Sequence variation in a minibinder against a DUF1273 protein

The target is a DUF1273 domain-containing protein from Rikenellaceae.

Target sequence: MDRSREHTAAFTGHRRYDGECDDALRAVVRELYGRGFRVFWSGMALGFDLAAAEAVLALRGELPGLWLCCAVPFPGQADRFPEADRLRYMRILDRADEVATLAPRYEPRCYLRRDEFMVERSAAVVAWFDGGKGGTRYTWDYARRCKAERINLWCDGQQELF

Starting binder sequence: SEAEEIARRFPTAAELKKRIGELSERLRELLAREDAEEDPEKLIALVKQHSRTFAKLMIAYKLYKAAQ

The predicted pose of the binder on its target:
């Protein structure tokens, strides 16, 4: 699998994502695939990261060579997830093409390092957030410094067909 | 609420290529404004414009590929 930066994208988004832009998410993966992207990183956080991972898995059957890679900050990431999300998390990891566990246990910078790891390897970052401060904003700004293409799918319940 | 029927239903590949260029330029402009904006309310409005512009760009790409 060619993991060059030009063929790699990463996801970042708020934990409150609950399917608001699932169609747009799949559309952007298809478009990036058409541009030569093959490897998609999810940080496996609640909300957008899980949905993005699921979108890649759903498209893998019809897009040859599409890979899901999971960047896990430490092995216990999902210990405090709601049970349903913990089951989603485990199913995604079982089906992922690769899993990178970036620290052996929690430490204060593990989430930050996970985000930087993904962005440093990516030519595009696909986000979902309102622009406000927080971990997603940090990753978005880091992507700018790394000169990655930045796409924000944020919607407040509106969809436009044109 | 403009009637969508006034717009061309099946634009040519050349028209779509021009539209893609326009939407791409708009998206670059929005990103620059977002990066400079410090007011949370104004930033949210810019992010909405970004998302809408990107959605239009994806539709234009899909139609362009079909026209080739």
């Amino acid at each position: 699998m060619d993991r060059s930066r030009e063929h790699t994208a990463a996801f970042t988004g708020h934990r409150r994502y609950d399917g608001e832009c699932d169609d747009a998410l799949r559309a952007v993966v298809r478009e990036l695939y058409g541009r030569g992207f093959r490897v998609f990183w999810s940080g496996m956080a609640l909300g957008f990261d899980l949905a993005a991972a699921e979108a890649v898995l759903a498209l893998r059957g019809e897009l040859p060579g599409l890979w899901l890679c999971c960047a896990v900050p430490f092995p216990g990431q999902a210990d405090r997830f709601p049970e349903a999300d913990r089951l989603r998390y485990m199913r995604i990891l079982d089906r992922a093409d690769e899993v990178a566990t970036l620290a052996p246990r929690y430490e204060p910078r593990c989430y930050l390092r996970r985000d930087e790891f993904m962005v440093e390897r990516s030519a595009a970052v696909v986000a979902w957030f309102d622009g406000g401060k927080g971990g997603t904003r940090y990753t978005w700004d880091y992507a700018r410094r790394c000169k990655a293409e930045r796409i924000n799918l944020w919607c407040d319940g509106q969809q436009e067909l044109f | 609420s403009e009637a969508e029927e006034i717009a061309r239903r099946f634009p040519t590949a050349a028209e779509l290529k021009k539209r893609i260029g326009e939407l791409s330029e708009r998206l670059r402009e929005l990103l620059a404004r977002e990066d400079a904006e410090e007011d949370p309310e104004k930033l949210i409005a810019l992010v909405k414009q970004h998302s809408r512009t990107f959605a239009k760009l994806m539709i234009a790409y899909k139609l362009y590929k079909a026209a080739q």

All structures here are predictions, and every effect on binding is computed from them rather than measured.

The first candidate combines H50->V and Y61->N in the binder's third helix. H50 lies against target W140, I151 and N152 and hydrogen-bonds to the N152 backbone, while Y61 rests on target E31. The pair brings a large predicted loss, with no reliable placement of the binder. Valine cannot form histidine's hydrogen bond, which may explain this, although Y61->N could contribute.

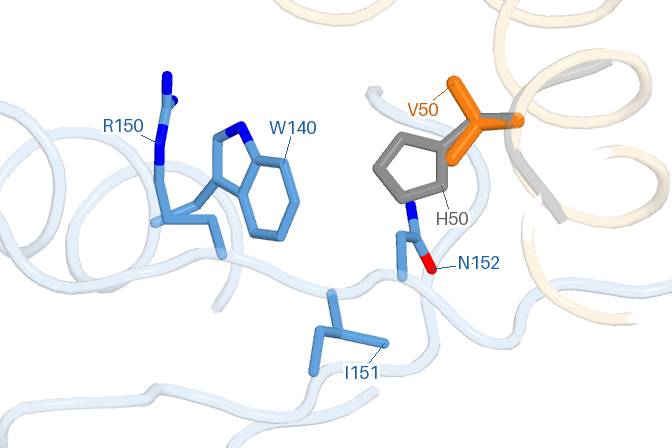
H50->V overlaid on the parent's pose near target W140, I151 and N152, with the old side chain gray, the new one orange and target residues blue. In every panel, a dashed line is a polar contact in that particular model; the text counts only contacts that most of the models share.

The starting binder remains the parent sequence, the best so far, and receives E34->Q. In the second helix, E34 only grazes target W140. The mutation is expected to reduce affinity sharply, and the bound arrangement becomes uncertain. Glutamine preserves the size but removes the charge, so an attraction to nearby target arginines may matter.

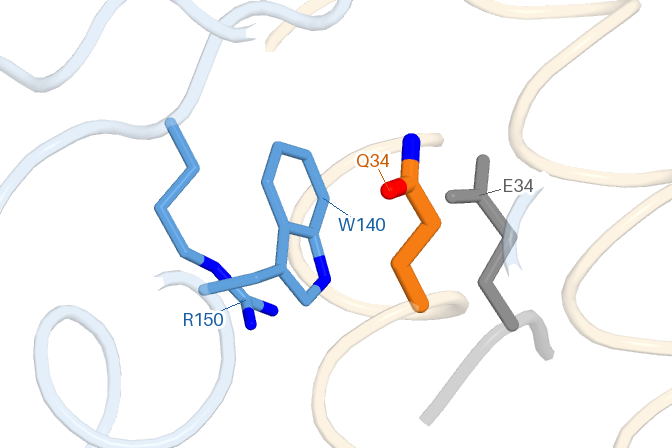
E34->Q beside target W140 and R150.

R52->M replaces a third-helix arginine in light contact with target Q158 and E160. The predicted loss is large, and no convincing complex forms. A positive charge may be useful near the acidic E160, though such slight contacts hardly explain the size of the effect.

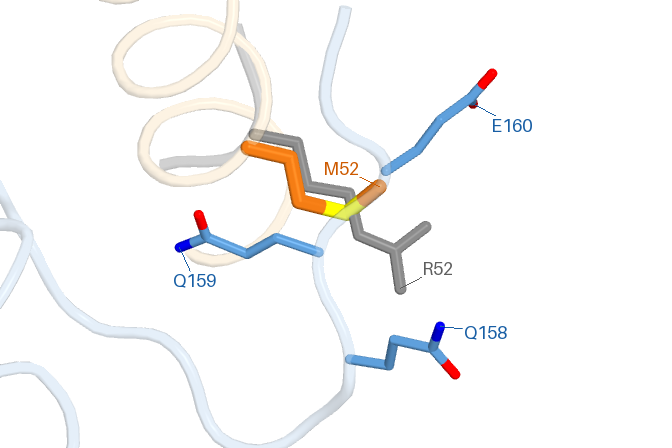
R52->M with target Q158, Q159 and E160.

K62->R exchanges one basic residue for another late in the third helix, where the lysine has no consistent target partner. The result is a predicted gain, and R62 enters the parent sequence. The arginine finds no steady partner either, and binder S51 loses its hydrogen bond to the target L153 backbone, so the contacts leave the gain unexplained.

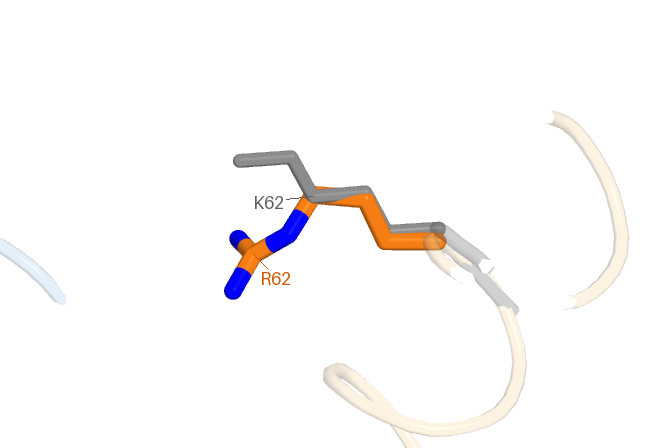
K62->R, with no target residue near enough to be drawn.

The next candidate pairs L43->R with S51->N. L43 sits against target G131, and S51 hydrogen-bonds to the backbone of target W154. Affinity is expected to fall steeply, and the binder has no dependable position. Both replacements put a larger group near the target's main chain, so crowding is plausible at either site.

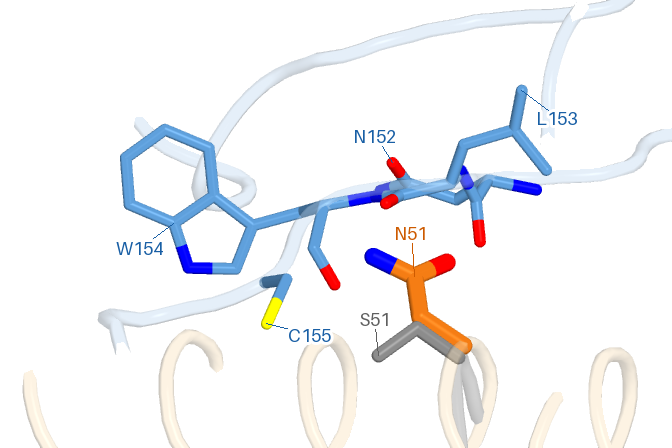
S51->N overlaid on the parent's pose near target N152, L153 and W154.

V47->A and F54->Q alter two hydrophobic residues of the third helix. V47 contacts target D130 and W154, while F54 contacts target V28, I151 and L153. Together the mutations are expected to enhance affinity, and both are kept. A47 retains both partners and Q54 only I151. Binder I44 gains a backbone hydrogen bond with target D130, while binder Y61 and K65 lose contact with target E31. Less bulk may let the helix settle toward the D130 loop, but neither mutation can be credited alone.

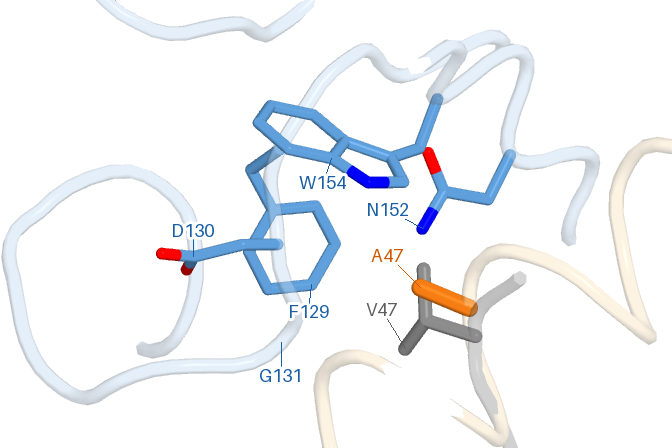
V47->A among target F129, D130, G131, N152 and W154.

A47->G removes the methyl group that meets target D130 and W154. A large predicted loss follows, leaving no well-defined complex. The methyl probably supplies necessary packing, and glycine may also loosen this turn of the helix.

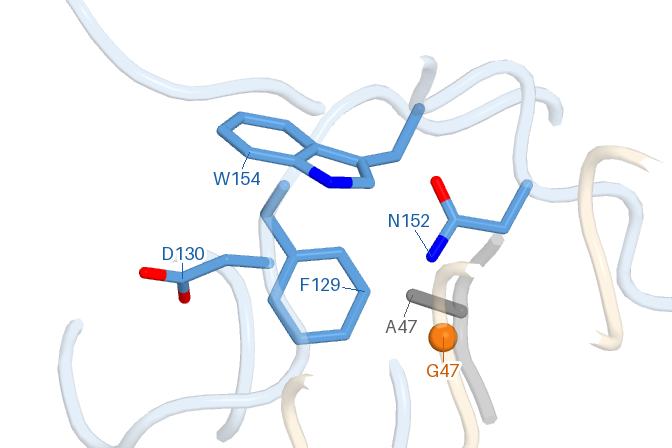
A47->G near target F129, D130, N152 and W154.

E34->I and H50->E are made together. E34 brushes target R137 and W140, while H50 contacts target W140 and hydrogen-bonds to the N152 backbone. This candidate is expected to reduce affinity greatly, and its placement is unreliable. Losing either the charge at 34 or the ring at 50 could be responsible, in keeping with the earlier mutations at these positions.

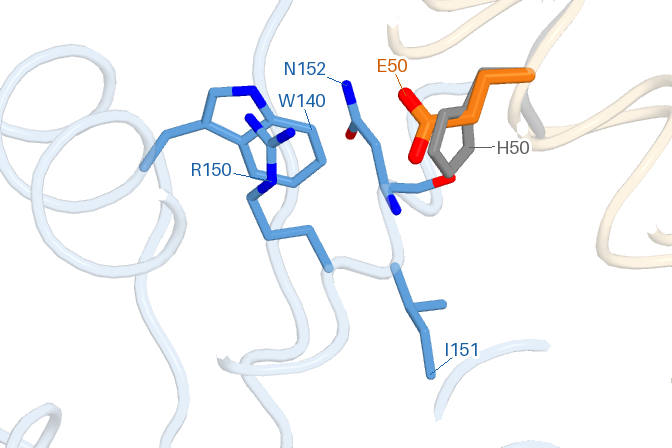
H50->E overlaid on the parent's pose near target W140, R150 and N152.

E37->W and A47->W introduce two tryptophans. E37, in a binder loop, just reaches target R137, and A47 lies against target D130 and W154. The outcome is a predicted loss. The binder moves to another surface, with W37 on target M90 and R91, and W47 on target V72, P75, Y89, M90 and L93. Tryptophan probably cannot fit where alanine sat, although either mutation could encourage the move.

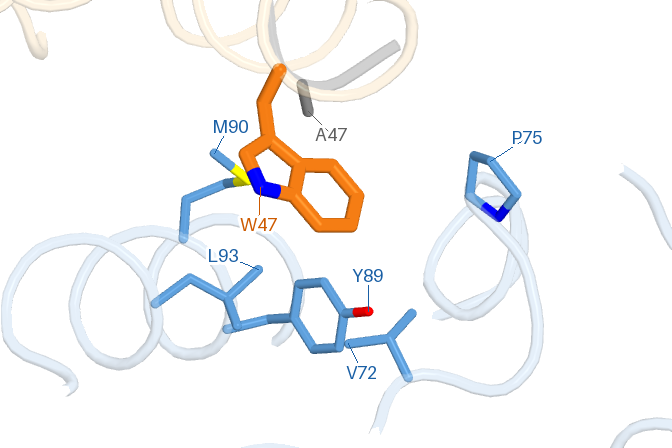
A47->W, with the old binder overlaid on the new pose, among target V72, P75, Y89, M90 and L93.

M58->L changes a third-helix residue that touches target V28, E31 and F162. It gives a predicted gain and joins the parent sequence. Leucine nestles against A24, A27 and V28 of a target helix and L161 of the target's tail, a nonpolar patch that likely suits its branched shape. Binder E34 now hydrogen-bonds to target W140 and binder Y61 returns to target E31, while binder L43 and I44 draw away from the target's D130 loop.

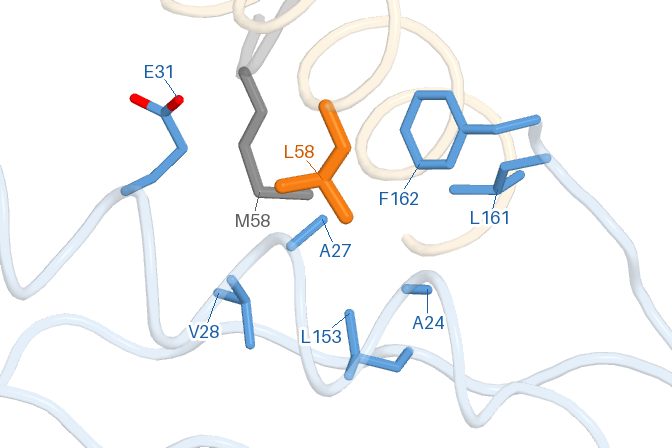
M58->L with target A24, A27, V28, E31, L161 and F162.

S51->G is combined with Y61->F. S51 touches target W154 and hydrogen-bonds to its backbone, and Y61 leans on target E31. The pair is expected to enhance affinity and is carried forward. G51 only skims target N152 and W154, F61 stays on E31, and binder A47 regains contact with target D130. A closer approach at 51 might outweigh the lost hydrogen bond, but the two effects are not separated.

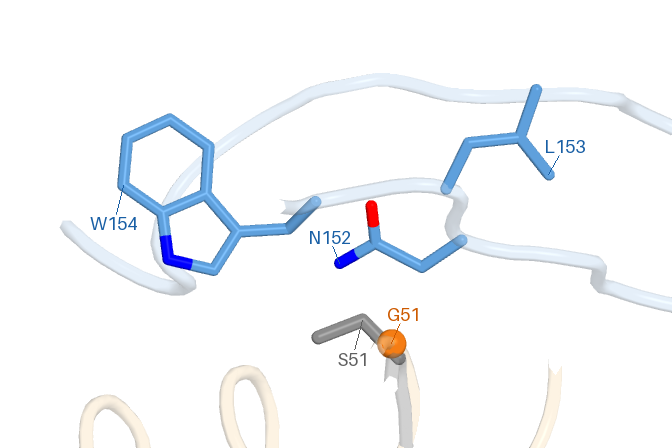
S51->G beside target N152, L153 and W154.

F61->L replaces the ring resting on target E31 with an aliphatic group. Predicted affinity is essentially unchanged, so the parent sequence keeps F61. Leucine also touches E31, suggesting that a ring is unnecessary. Elsewhere, binder A3 engages target L161 and F162, while binder E34 loses its hydrogen bond to target W140.

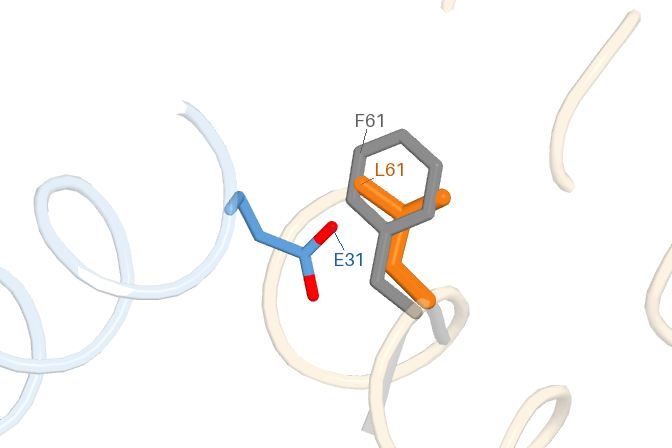
F61->L next to target E31.

G51->D adds a carboxylate where glycine lightly meets target N152 and W154. This mutation produces a large predicted loss, with no trustworthy bound structure. Aspartate probably crowds the target backbone and brings negative charge near its carbonyl oxygens. Crowding would also fit the candidate containing the similarly sized asparagine.

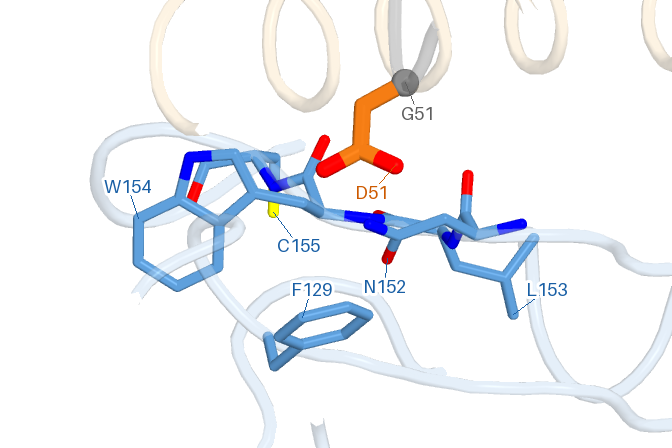
G51->D overlaid on the parent's pose near target F129, N152, L153 and W154.

A3->S adds a hydroxyl in the first helix, where alanine makes glancing contact with target L161. It is expected to reduce affinity. Serine has no stable partner, and binder L58 and I59 lose their respective contacts with target L161 and F162. A polar group here may disturb the seating of the target's hydrophobic tail.

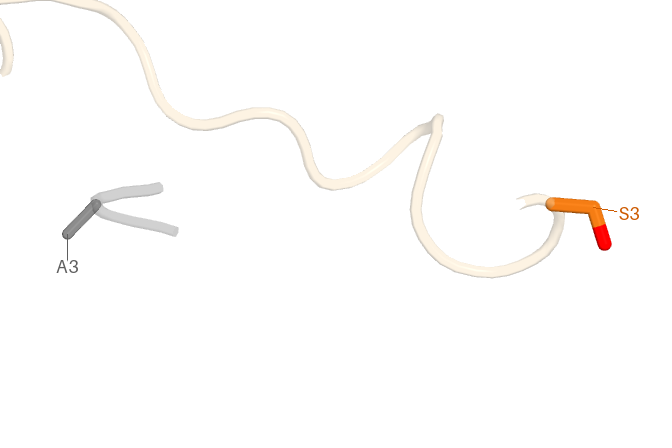
A3->S, with the old binder overlaid on the new pose and no target residue near enough to be drawn.

I44->N alters a residue at the fringe of target D130, G131 and G132. The prediction is neutral, and I44 stays. Asparagine hydrogen-bonds to the D130 backbone, but the bond between binder E34 and target W140 disappears, so the changes may offset each other.

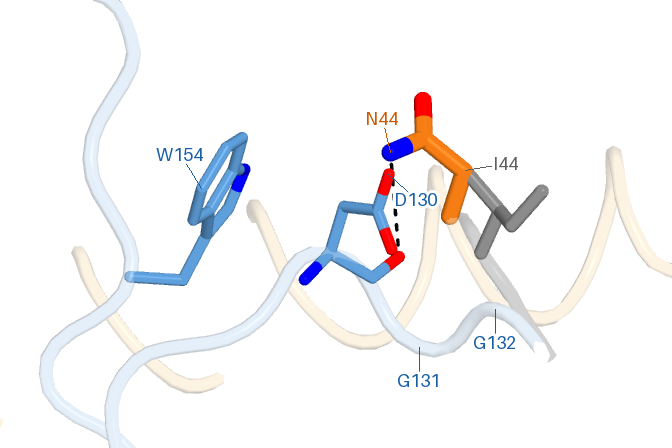
I44->N with target D130, G131, G132 and W154.

F61->S puts a small polar residue in place of the ring on target E31. Expected affinity hardly moves, and the parent sequence stands. Serine scarcely reaches E31, which binder L58 now touches. Bulk at 61 thus seems dispensable, hinting that S51->G mattered more in the earlier pair.

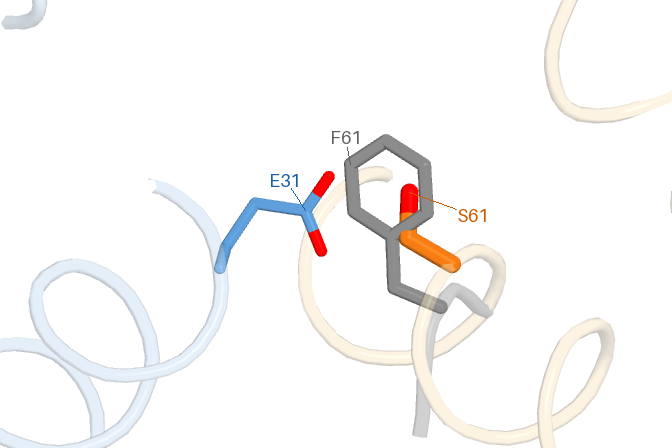
F61->S next to target E31.

L31->I accompanies F61->H. Binder L31, in the second helix, lies across target W140 and R150, and F61 meets target E31. There is no appreciable predicted change, and neither mutation is kept. I31 retains only a faint contact with R150, while H61 remains on E31. New contacts between binder A3 and the target's tail may compensate for the reduced packing.

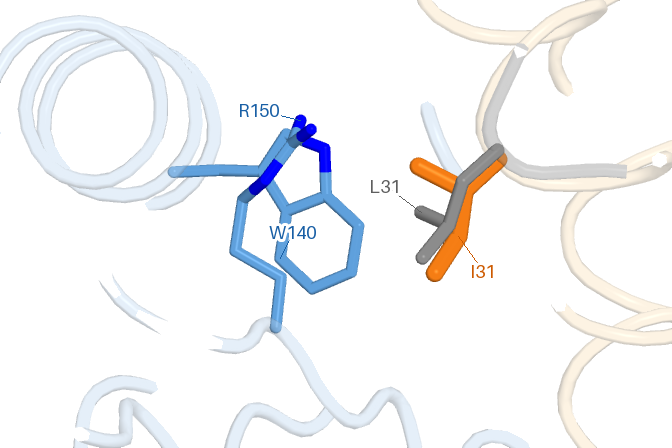
L31->I beside target W140 and R150.

I44->K and F61->R add two positive charges. I44 borders the target's D130 loop, and F61 rests on target E31. Predicted affinity stays level, and the parent sequence is retained. K44 contacts D130, and R61 forms a salt bridge with E31 but also approaches target R35, whose repulsion may cancel the benefit.

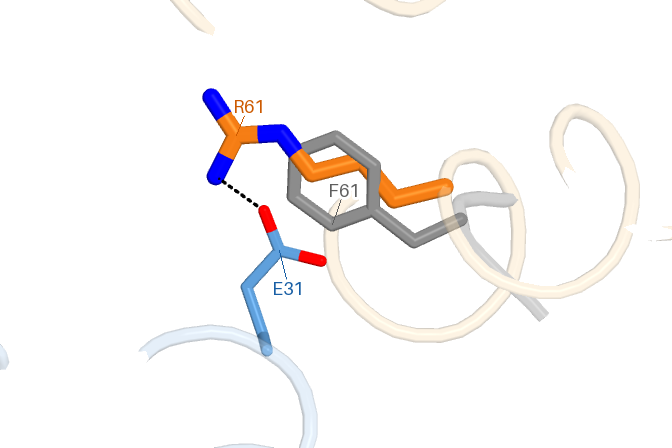
F61->R next to target E31.

The best candidate overall carries V47->A, S51->G, F54->Q, M58->L, Y61->F and K62->R. It has a confidently modelled interface and a large predicted gain over the start.

Final binder sequence: SEAEEIARRFPTAAELKKRIGELSERLRELLAREDAEEDPEKLIALAKQHGRTQAKLLIAFRLYKAAQ

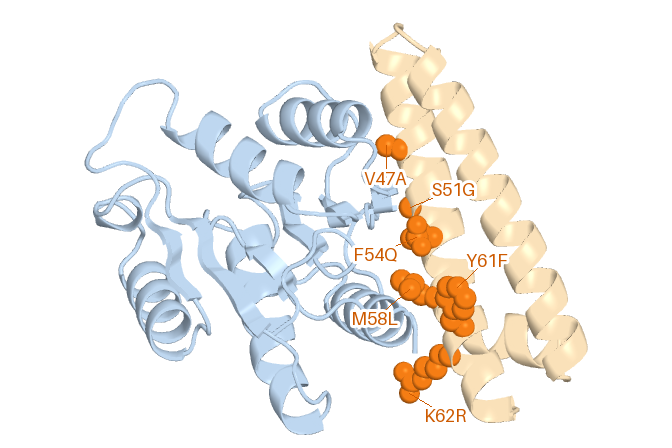
The final complex, with the target pale blue, the binder pale orange and side chains that differ from the start as orange spheres.

Against this target, the predictions favor a helix with small residues facing the target's D130 and W154 loops: alanine at binder position 47 and glycine at 51. Nearby, binder H50 contacts target W140 and bonds to the N152 backbone, and Q54 meets target I151. Nonpolar binder residues serve the target's hydrophobic patch, with L58 on A24, A27, V28 and L161, and I59 on L161 and F162. Arginine is preferred to lysine at 62 and touches target F162 in the final model.

The favored second helix presents L31 and E34 to target W140, with D35 forming salt bridges to target R144 and R150. On the third helix, basic K48 and R52 face target D156 and E160. The roles of D35, K48 and I59 rest on modelled contacts alone. Positions 44 and 61 tolerate varied side chains. The predictions argue against glycine or great bulk at 47, aspartate and possibly asparagine at 51, serine at 3, neutralizing E34 or R52, and probably replacing H50.